# Side-chain swaps in an antibody against a ferredoxin-type protein

The target, a 4Fe-4S ferredoxin-type domain-containing protein or one domain of it: MCEICRQTPCNSRCPNAPEPEPVEKCLKCGDGIYQGDEYFDGPDGPICENCMEDMSYSEVLEIIGEKMKVAEVA

The starting antibody Fv: VH: EVQLVESGGGLIQPGGSLRLSCVVSGFTLDNRRTSWIRQAPGKGLEWVSVISRDGSTHYADSVKGRFTISRDSSQNTLYLQMNSLRAEDTAVYYCARKESSTVAWGQGTLVTVSS VL: DIQMTQSPSPLSASVGDRVTITCQASQDILHYLNWYQQKPGKAPKLLIHDATSLQAGVPSRFSGSGSGTDFTFTISSLQPEDIATYYCQQIFLYIWTFGGGTKVEIK

Co-folded model of the target and the binder:
């Protein structure tokens, strides 16, 4: 029995309530992705917002099969 | 400087249990992603388990259901509870911690599972 | 899971030789690849992170190149103290995987 809300399991508003189950897991870091979170649904699986923020735009392009080009004089 | 020190290894019979510890020192109090890696004698490195920053746990298929990773952030200690040990679990067990773009390793603790 | 295929294994070379070890990932891991040196009875020592970045204190004869799926580790002039087993590791996913290792020996 929870010492705060006096229920088993804790009610959803109790500070001791267990965290909701994640709906996805991040392939890069293993953290949970929860309802309402933004995340990248990539070709190899989900990547959380924190991991997306740590990547450069060139890395994100590479994950989706694209790349920056170098301009050349014809 | 961050250091990792594993302990708790030893000789155990098949079916037995051991708990490994990994103490992180150097006054780092964060919840960085920390993993157990093992190496059987004469063999390569094998990922075993990780506890991620948010506390989510993940396991290699070969140990799932038998091993439990946990941490006590107040003591900067990572644990690996190993139950139902088998001869193939014989290895040096390392803890390893992702440090931004690098990885820090402990020196390892030997677990021998033998009749 | 991402498989890491490392070659050659093993490798024999003479002091002063250029040694090349390759590592191939089963999917694009961008630049998230480490190279380790491991001597008997010791933990792996990180030499190169992010495929090409040399760790502080690591001799400049060690280098790494490549990205995506094909990576190369080079010792420009093999020294006697370089006798060890070398491993690649991908850290793109939270499930880390390692190459099978390359034991480098002196002829």

The site has two main parts. Target residues Lys25 to Gly32 form strand segments and a connecting loop, contacted by both antibody chains. Helical target residues Glu59, Glu62 and Ile63 face the light chain.

Antibody residues are labelled heavy or light and numbered sequentially along each chain. All structures and binding effects here are computed, and none is measured. Each variant is compared with the reference, the best design up to that point.

## 1. Light F92Y

Light Phe92, in CDR-L3, rests against target Lys28 and Ile63. With tyrosine here, predicted affinity is higher, and the variant becomes the reference. The ring now lies against target Leu27 and Asp44 and hydrogen-bonds to Asp44, so the added hydroxyl probably supplies an anchor. Nearby, light Tyr32 gains a bond to target Lys28, while heavy Ser52 trades its bond to target Asp31 for one to the Cys29 backbone.

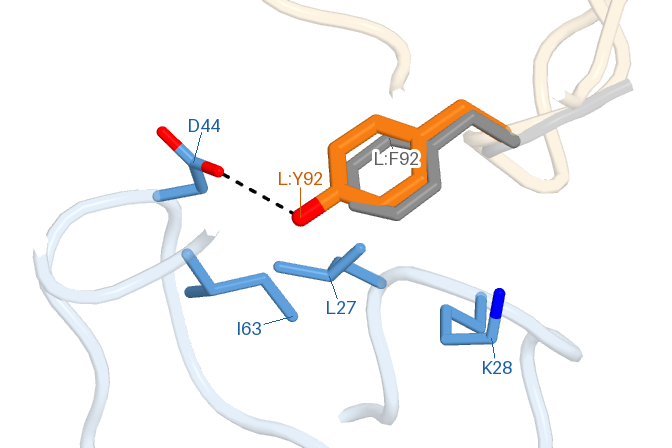
Light F92Y near target Leu27, Lys28, Asp44 and Ile63, with the old side chain gray, the new one orange and target residues blue, as in all close-ups. The close-ups each come from a single predicted structure, whose polar contacts are dashed; the text counts only contacts that most of the models share.

## 2. Heavy S52A

Heavy Ser52, in CDR-H2, bonds to the target Cys29 backbone and touches Gly30 and Asp31. Alanine leaves predicted affinity about the same, and the reference stays. It loses the bond but keeps both other contacts, suggesting that the hydroxyl is dispensable.

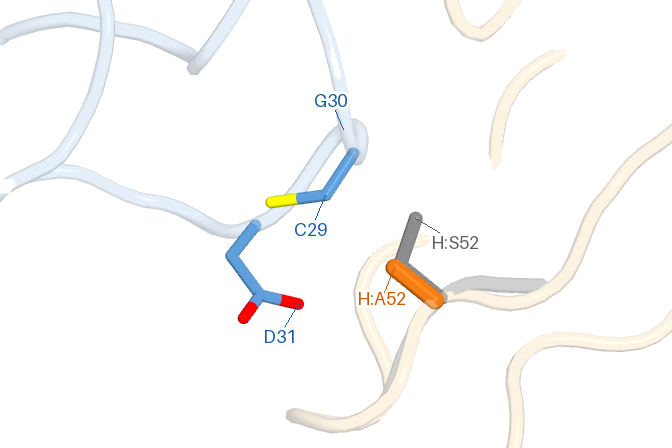
Heavy S52A with target Cys29, Gly30 and Asp31.

## 3. Light L93V

Light Leu93, in CDR-L3, makes a hydrophobic contact with target Leu27. The swap is computed to be neutral and is not kept. Valine still reaches Leu27, although light Tyr32 loses its bond to target Lys28. A shorter nonpolar side chain apparently suffices.

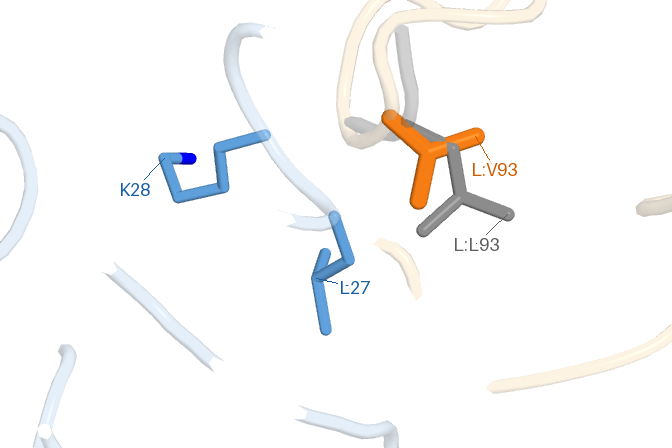
Light L93V with target Leu27 and Lys28.

## 4. Light L93T

Threonine replaces the same leucine beside target Leu27. The result is a large predicted loss, with no reliable binding pose. Threonine resembles valine in shape but has a hydroxyl in place of one methyl, so polarity beside the target leucine is the likely problem.

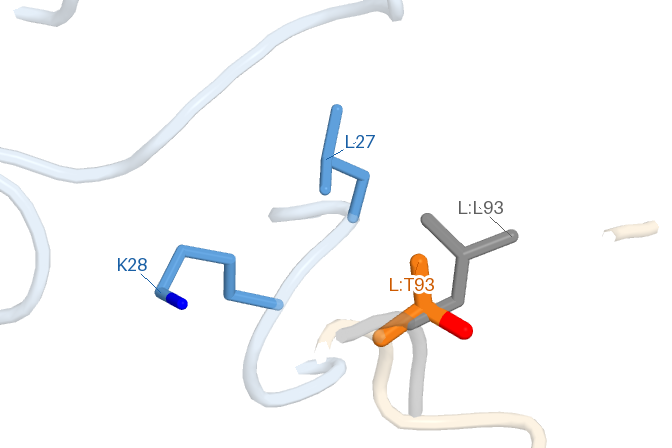
Light L93T overlaid on the reference pose, with target Leu27 and Lys28.

## 5. Heavy R33K/light D28T

Heavy Arg33, in CDR-H1, bonds to the backbone of target Lys28 and Cys29. Light Asp28, in CDR-L1, lies against the similarly charged target Glu62. The variant underperforms in silico. Both new residues only graze the target, and light Tyr92 no longer nestles against target Asp44. Lysine may be unable to reproduce arginine's several hydrogen bonds, but neither swap is tested alone.

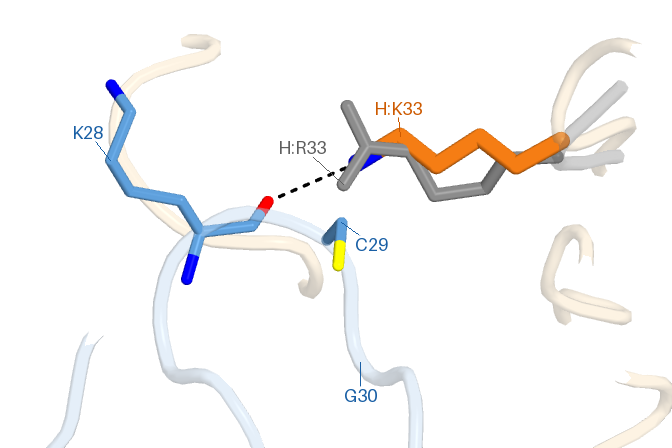
Heavy R33K with target Lys28, Cys29 and Gly30.

## 6. Heavy D54Y

Heavy Asp54, in CDR-H2, makes backbone-mediated bonds with target Asp31 and Gly32, despite sharing Asp31's charge. The tyrosine variant is expected to be a much weaker binder and has no dependable pose. The short aspartate's fit and bonding may outweigh its charge penalty.

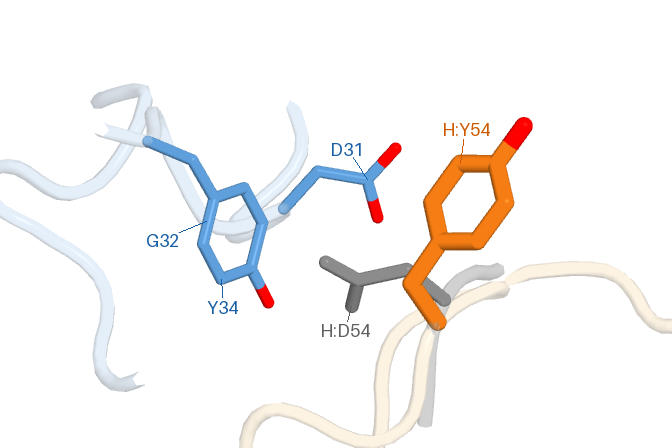
Heavy D54Y overlaid on the reference pose, with target Asp31, Gly32 and Tyr34.

## 7. Heavy S52N

Asparagine replaces the serine that sits against target Cys29 to Asp31. Predicted affinity is far lower, and no convincing complex emerges. Since alanine is tolerated, crowding is a likelier cause than loss of the hydroxyl.

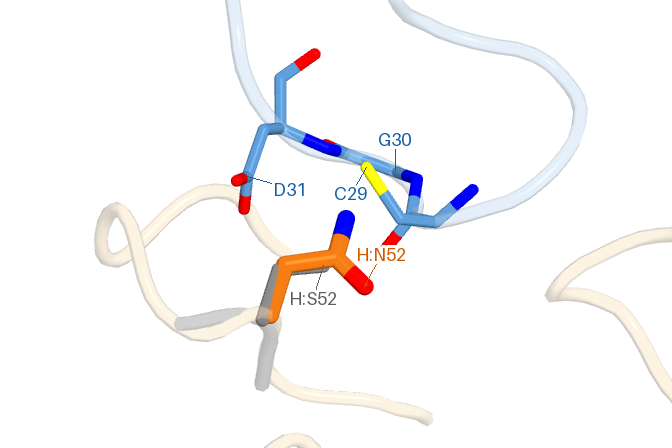
Heavy S52N overlaid on the reference pose, with target Cys29, Gly30 and Asp31.

## 8. Heavy S52D/light Y94F

Heavy Ser52 adjoins target Asp31. Light Tyr94, in CDR-L3, covers target Cys26, Leu27, Cys29 and Gly30 and pairs backbone to backbone with Leu27 and Lys28. The combination is computed to be highly unfavorable, leaving the pose uncertain. Aspartate is about as bulky as asparagine and could also repel Asp31, but the missing tyrosine hydroxyl may contribute too.

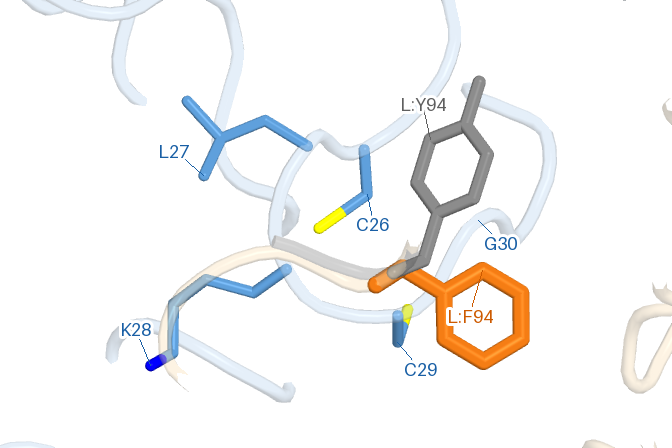
Light Y94F overlaid on the reference pose, with target Cys26 through Gly30.

## 9. Heavy R33L/light Y92R

Heavy Arg33 bonds to the target backbone, and light Tyr92 contacts target Leu27 and Asp44. Replacing both brings a large predicted loss and no trustworthy pose. Leucine's side chain cannot donate hydrogen bonds and arginine lacks an aromatic ring, so either swap could be responsible.

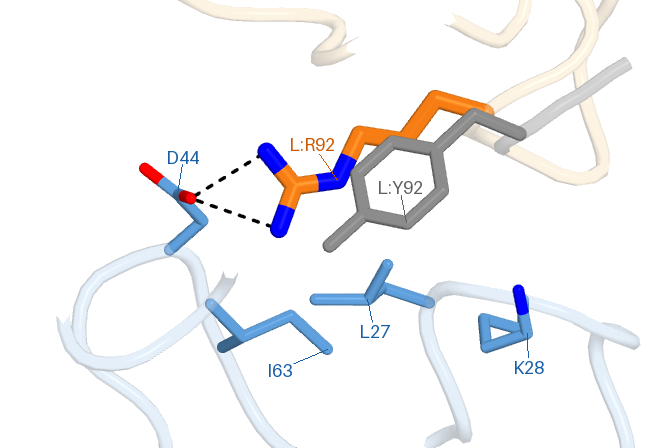
Light Y92R with target Leu27, Lys28, Asp44 and Ile63.

## 10. Heavy S56G/light L93Y

Heavy Ser56, in CDR-H2, skims target Gly30 to Gly32, while light Leu93 meets target Leu27. This variant underperforms badly in silico. Glycine makes no lasting contact, tyrosine still touches Leu27, and heavy Ser52 switches its bond from target Cys29 back to Asp31. These modest changes do not explain so large a drop.

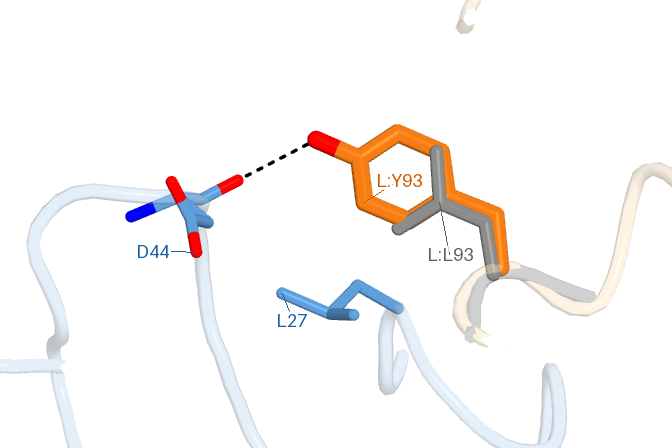
Light L93Y with target Leu27 and Asp44.

## 11. Heavy S52A/light D28K

Heavy Ser52 bonds to the target Cys29 backbone, and light Asp28 sits against target Glu62. The variant is expected to be a stronger binder and becomes the reference, carrying both swaps along with light F92Y. Alanine stays against target Gly30 and Asp31, while lysine only brushes target Glu62 and Gly65.

Because heavy S52A alone is neutral, light D28K probably drives the predicted gain. No salt bridge appears, so relief of repulsion or longer-range attraction to the acidic helix is the plausible reason.

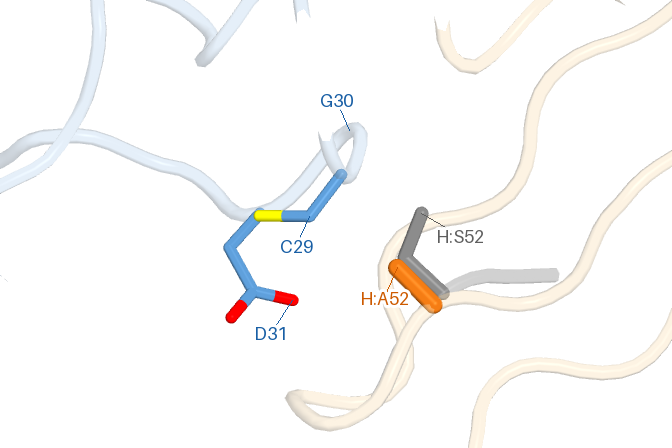
Heavy S52A with target Cys29, Gly30 and Asp31.

## 12. Light Y32L/L93D

Light Tyr32, in CDR-L1, hydrogen-bonds to target Lys28 and Glu59, and light Leu93 touches target Leu27. Predicted affinity falls sharply. Both replacements make only marginal contact, and light Tyr94 loses touch with target Cys26. Removing hydrogen bonds and placing a charge beside Leu27 could each be costly.

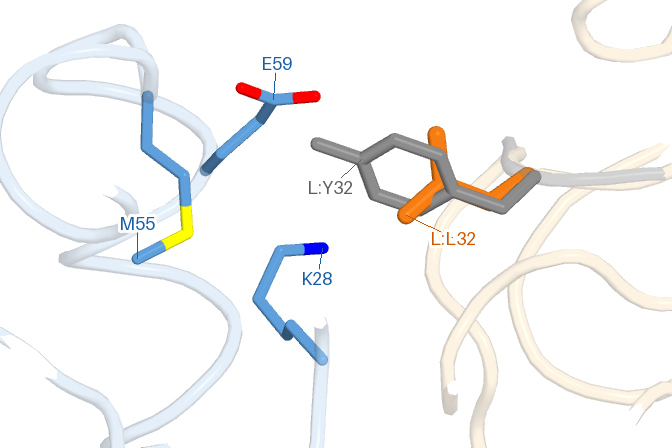
Light Y32L with target Lys28, Met55 and Glu59.

## 13. Heavy S56N

Heavy Ser56 lies at the edge of the interface, near target Gly30 to Gly32. Asparagine is computed to make little difference, so the reference stands. It does bond to target Tyr34, but an exposed hydrogen bond may merely replace one with water.

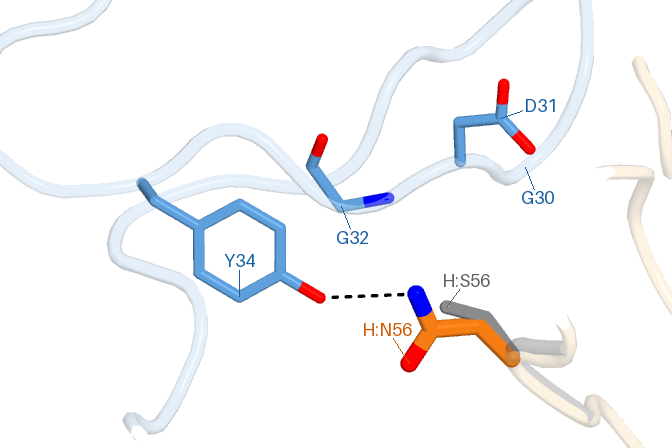
Heavy S56N with target Gly30, Asp31, Gly32 and Tyr34.

## 14. Light K28D/Y32L

Light Lys28 is near target Glu62, and light Tyr32 bridges target Lys28 and Glu59. The pair produces a large predicted loss without a credible pose. It restores a negative charge near the acidic helix and removes the bridging hydroxyl, and both changes may matter.

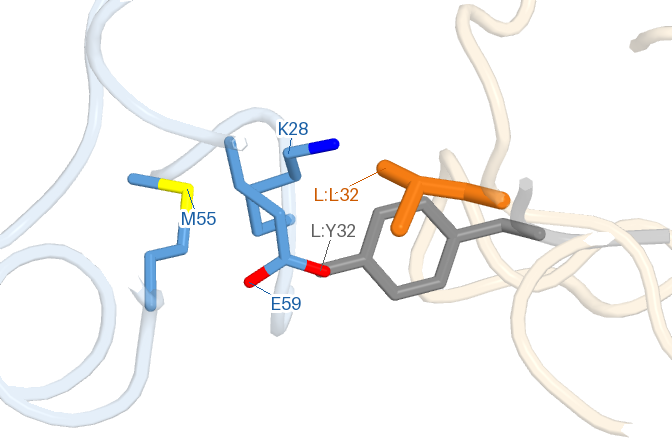
Light Y32L with target Lys28, Met55 and Glu59.

## 15. Heavy S56R/light Y92A

Heavy Ser56 has only fleeting contact around target Asp31, whereas light Tyr92 engages target Leu27 and Asp44. The variant is expected to bind far more weakly, and its pose is unresolved. Losing both ring and hydroxyl is a plausible cause, though the bulky arginine cannot be excluded.

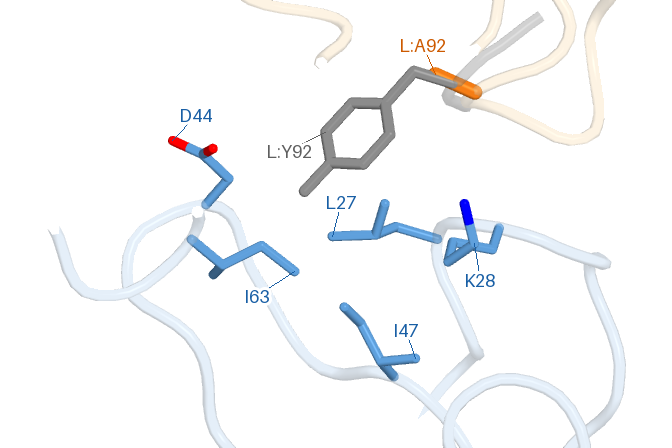
Light Y92A with target Leu27, Lys28, Asp44, Ile47 and Ile63.

## 16. Light Y94E

In the current reference, light Tyr94 bonds to target Lys25 and stretches along Cys26 to Gly30. Glutamate is computed to be strongly unfavorable, with no reliable pose. Although it could in principle pair with Lys25, it probably cannot replace the ring's broad contact.

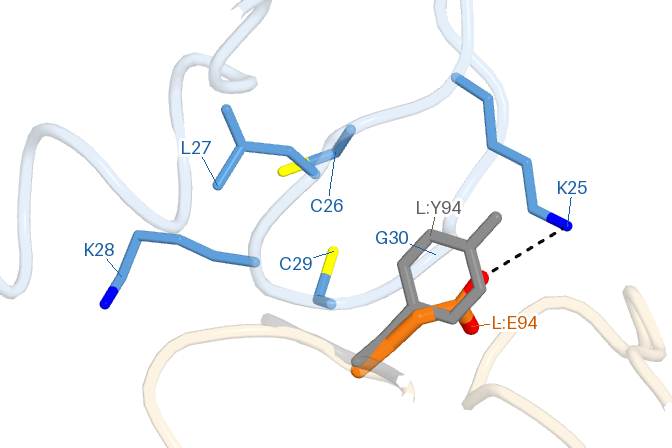
Light Y94E with target Lys25 through Gly30.

## 17. Light Y32F

This swap removes just the hydroxyl that bonds to target Lys28 and Glu59. Predicted affinity is lower. Phenylalanine only grazes those residues and target Met55. Light Tyr94 also loses contact with target Cys26, and a new bond from heavy Asp54 to target Tyr34 does not make up the difference. The ring alone appears insufficient.

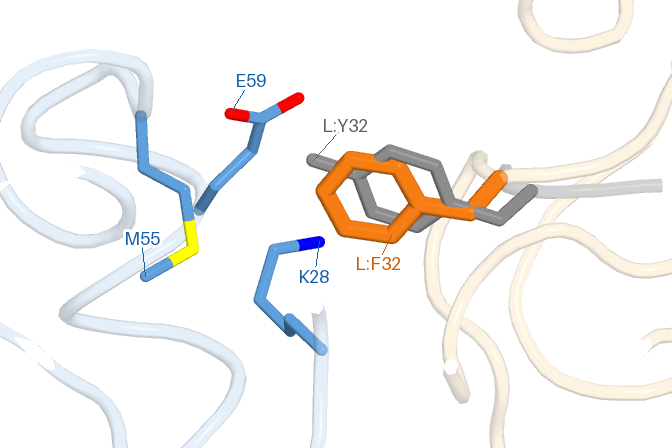
Light Y32F with target Lys28, Met55 and Glu59.

## 18. Heavy R53H/light L30Q

Heavy Arg53, in CDR-H2, forms a salt bridge and a backbone bond with target Asp31. Light Leu30, in CDR-L1, lies across target Glu59, Glu62 and Ile63. The variant underperforms in silico. Histidine keeps only the backbone bond, while glutamine gains a bond to the Glu59 backbone but loses Ile63. Either the lost salt bridge or the lost hydrophobic contact could account for this.

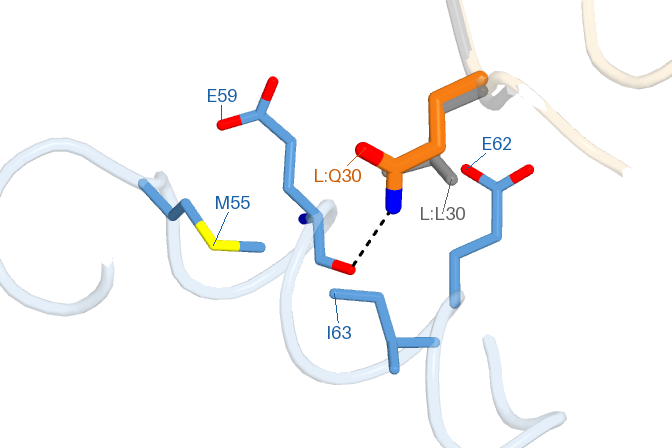
Light L30Q with target Met55, Glu59, Glu62 and Ile63.

## What the target wants from a binder

The best design is variant 11, combining heavy S52A with light D28K/F92Y: VH: EVQLVESGGGLIQPGGSLRLSCVVSGFTLDNRRTSWIRQAPGKGLEWVSVIARDGSTHYADSVKGRFTISRDSSQNTLYLQMNSLRAEDTAVYYCARKESSTVAWGQGTLVTVSS VL: DIQMTQSPSPLSASVGDRVTITCQASQKILHYLNWYQQKPGKAPKLLIHDATSLQAGVPSRFSGSGSGTDFTFTISSLQPEDIATYYCQQIYLYIWTFGGGTKVEIK

Its predicted affinity is far higher than that of the starting antibody, although the modelled interface is only moderately certain.

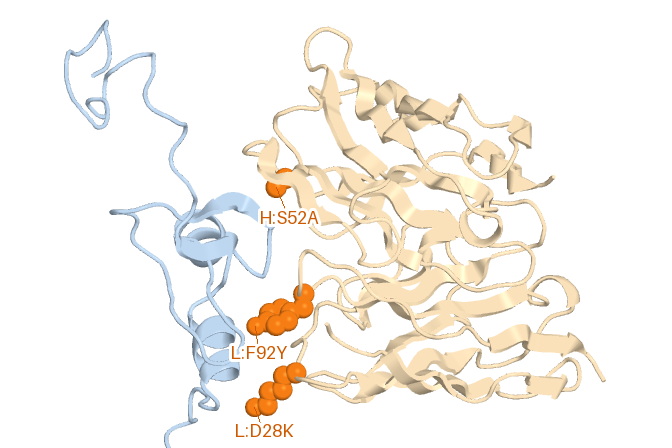
The final complex, with the target pale blue, the binder pale orange and side chains that differ from the start as orange spheres.

Around target Leu27, the predictions favor light Tyr94 lying along the target chain, nonpolar leucine or valine at light 93, and light Tyr92 reaching Asp44. At the acidic helix, they favor the hydroxyl of light Tyr32 and, probably, lysine over aspartate at light 28. Light His31 also bonds to target Glu59 but is never varied.

Along target Lys28 to Gly32, the predictions favor a small residue at heavy 52 and aspartate over tyrosine at heavy 54. They also support keeping heavy Arg33, heavy Arg53 and light Leu30, though this evidence comes only from paired swaps. Heavy His58 contacts target Gly30 and remains untested.

The changes to avoid, by these predictions, are bulk at heavy 52 or 54, polarity at light 93, and loss of the light-chain tyrosines at 32, 92 and 94.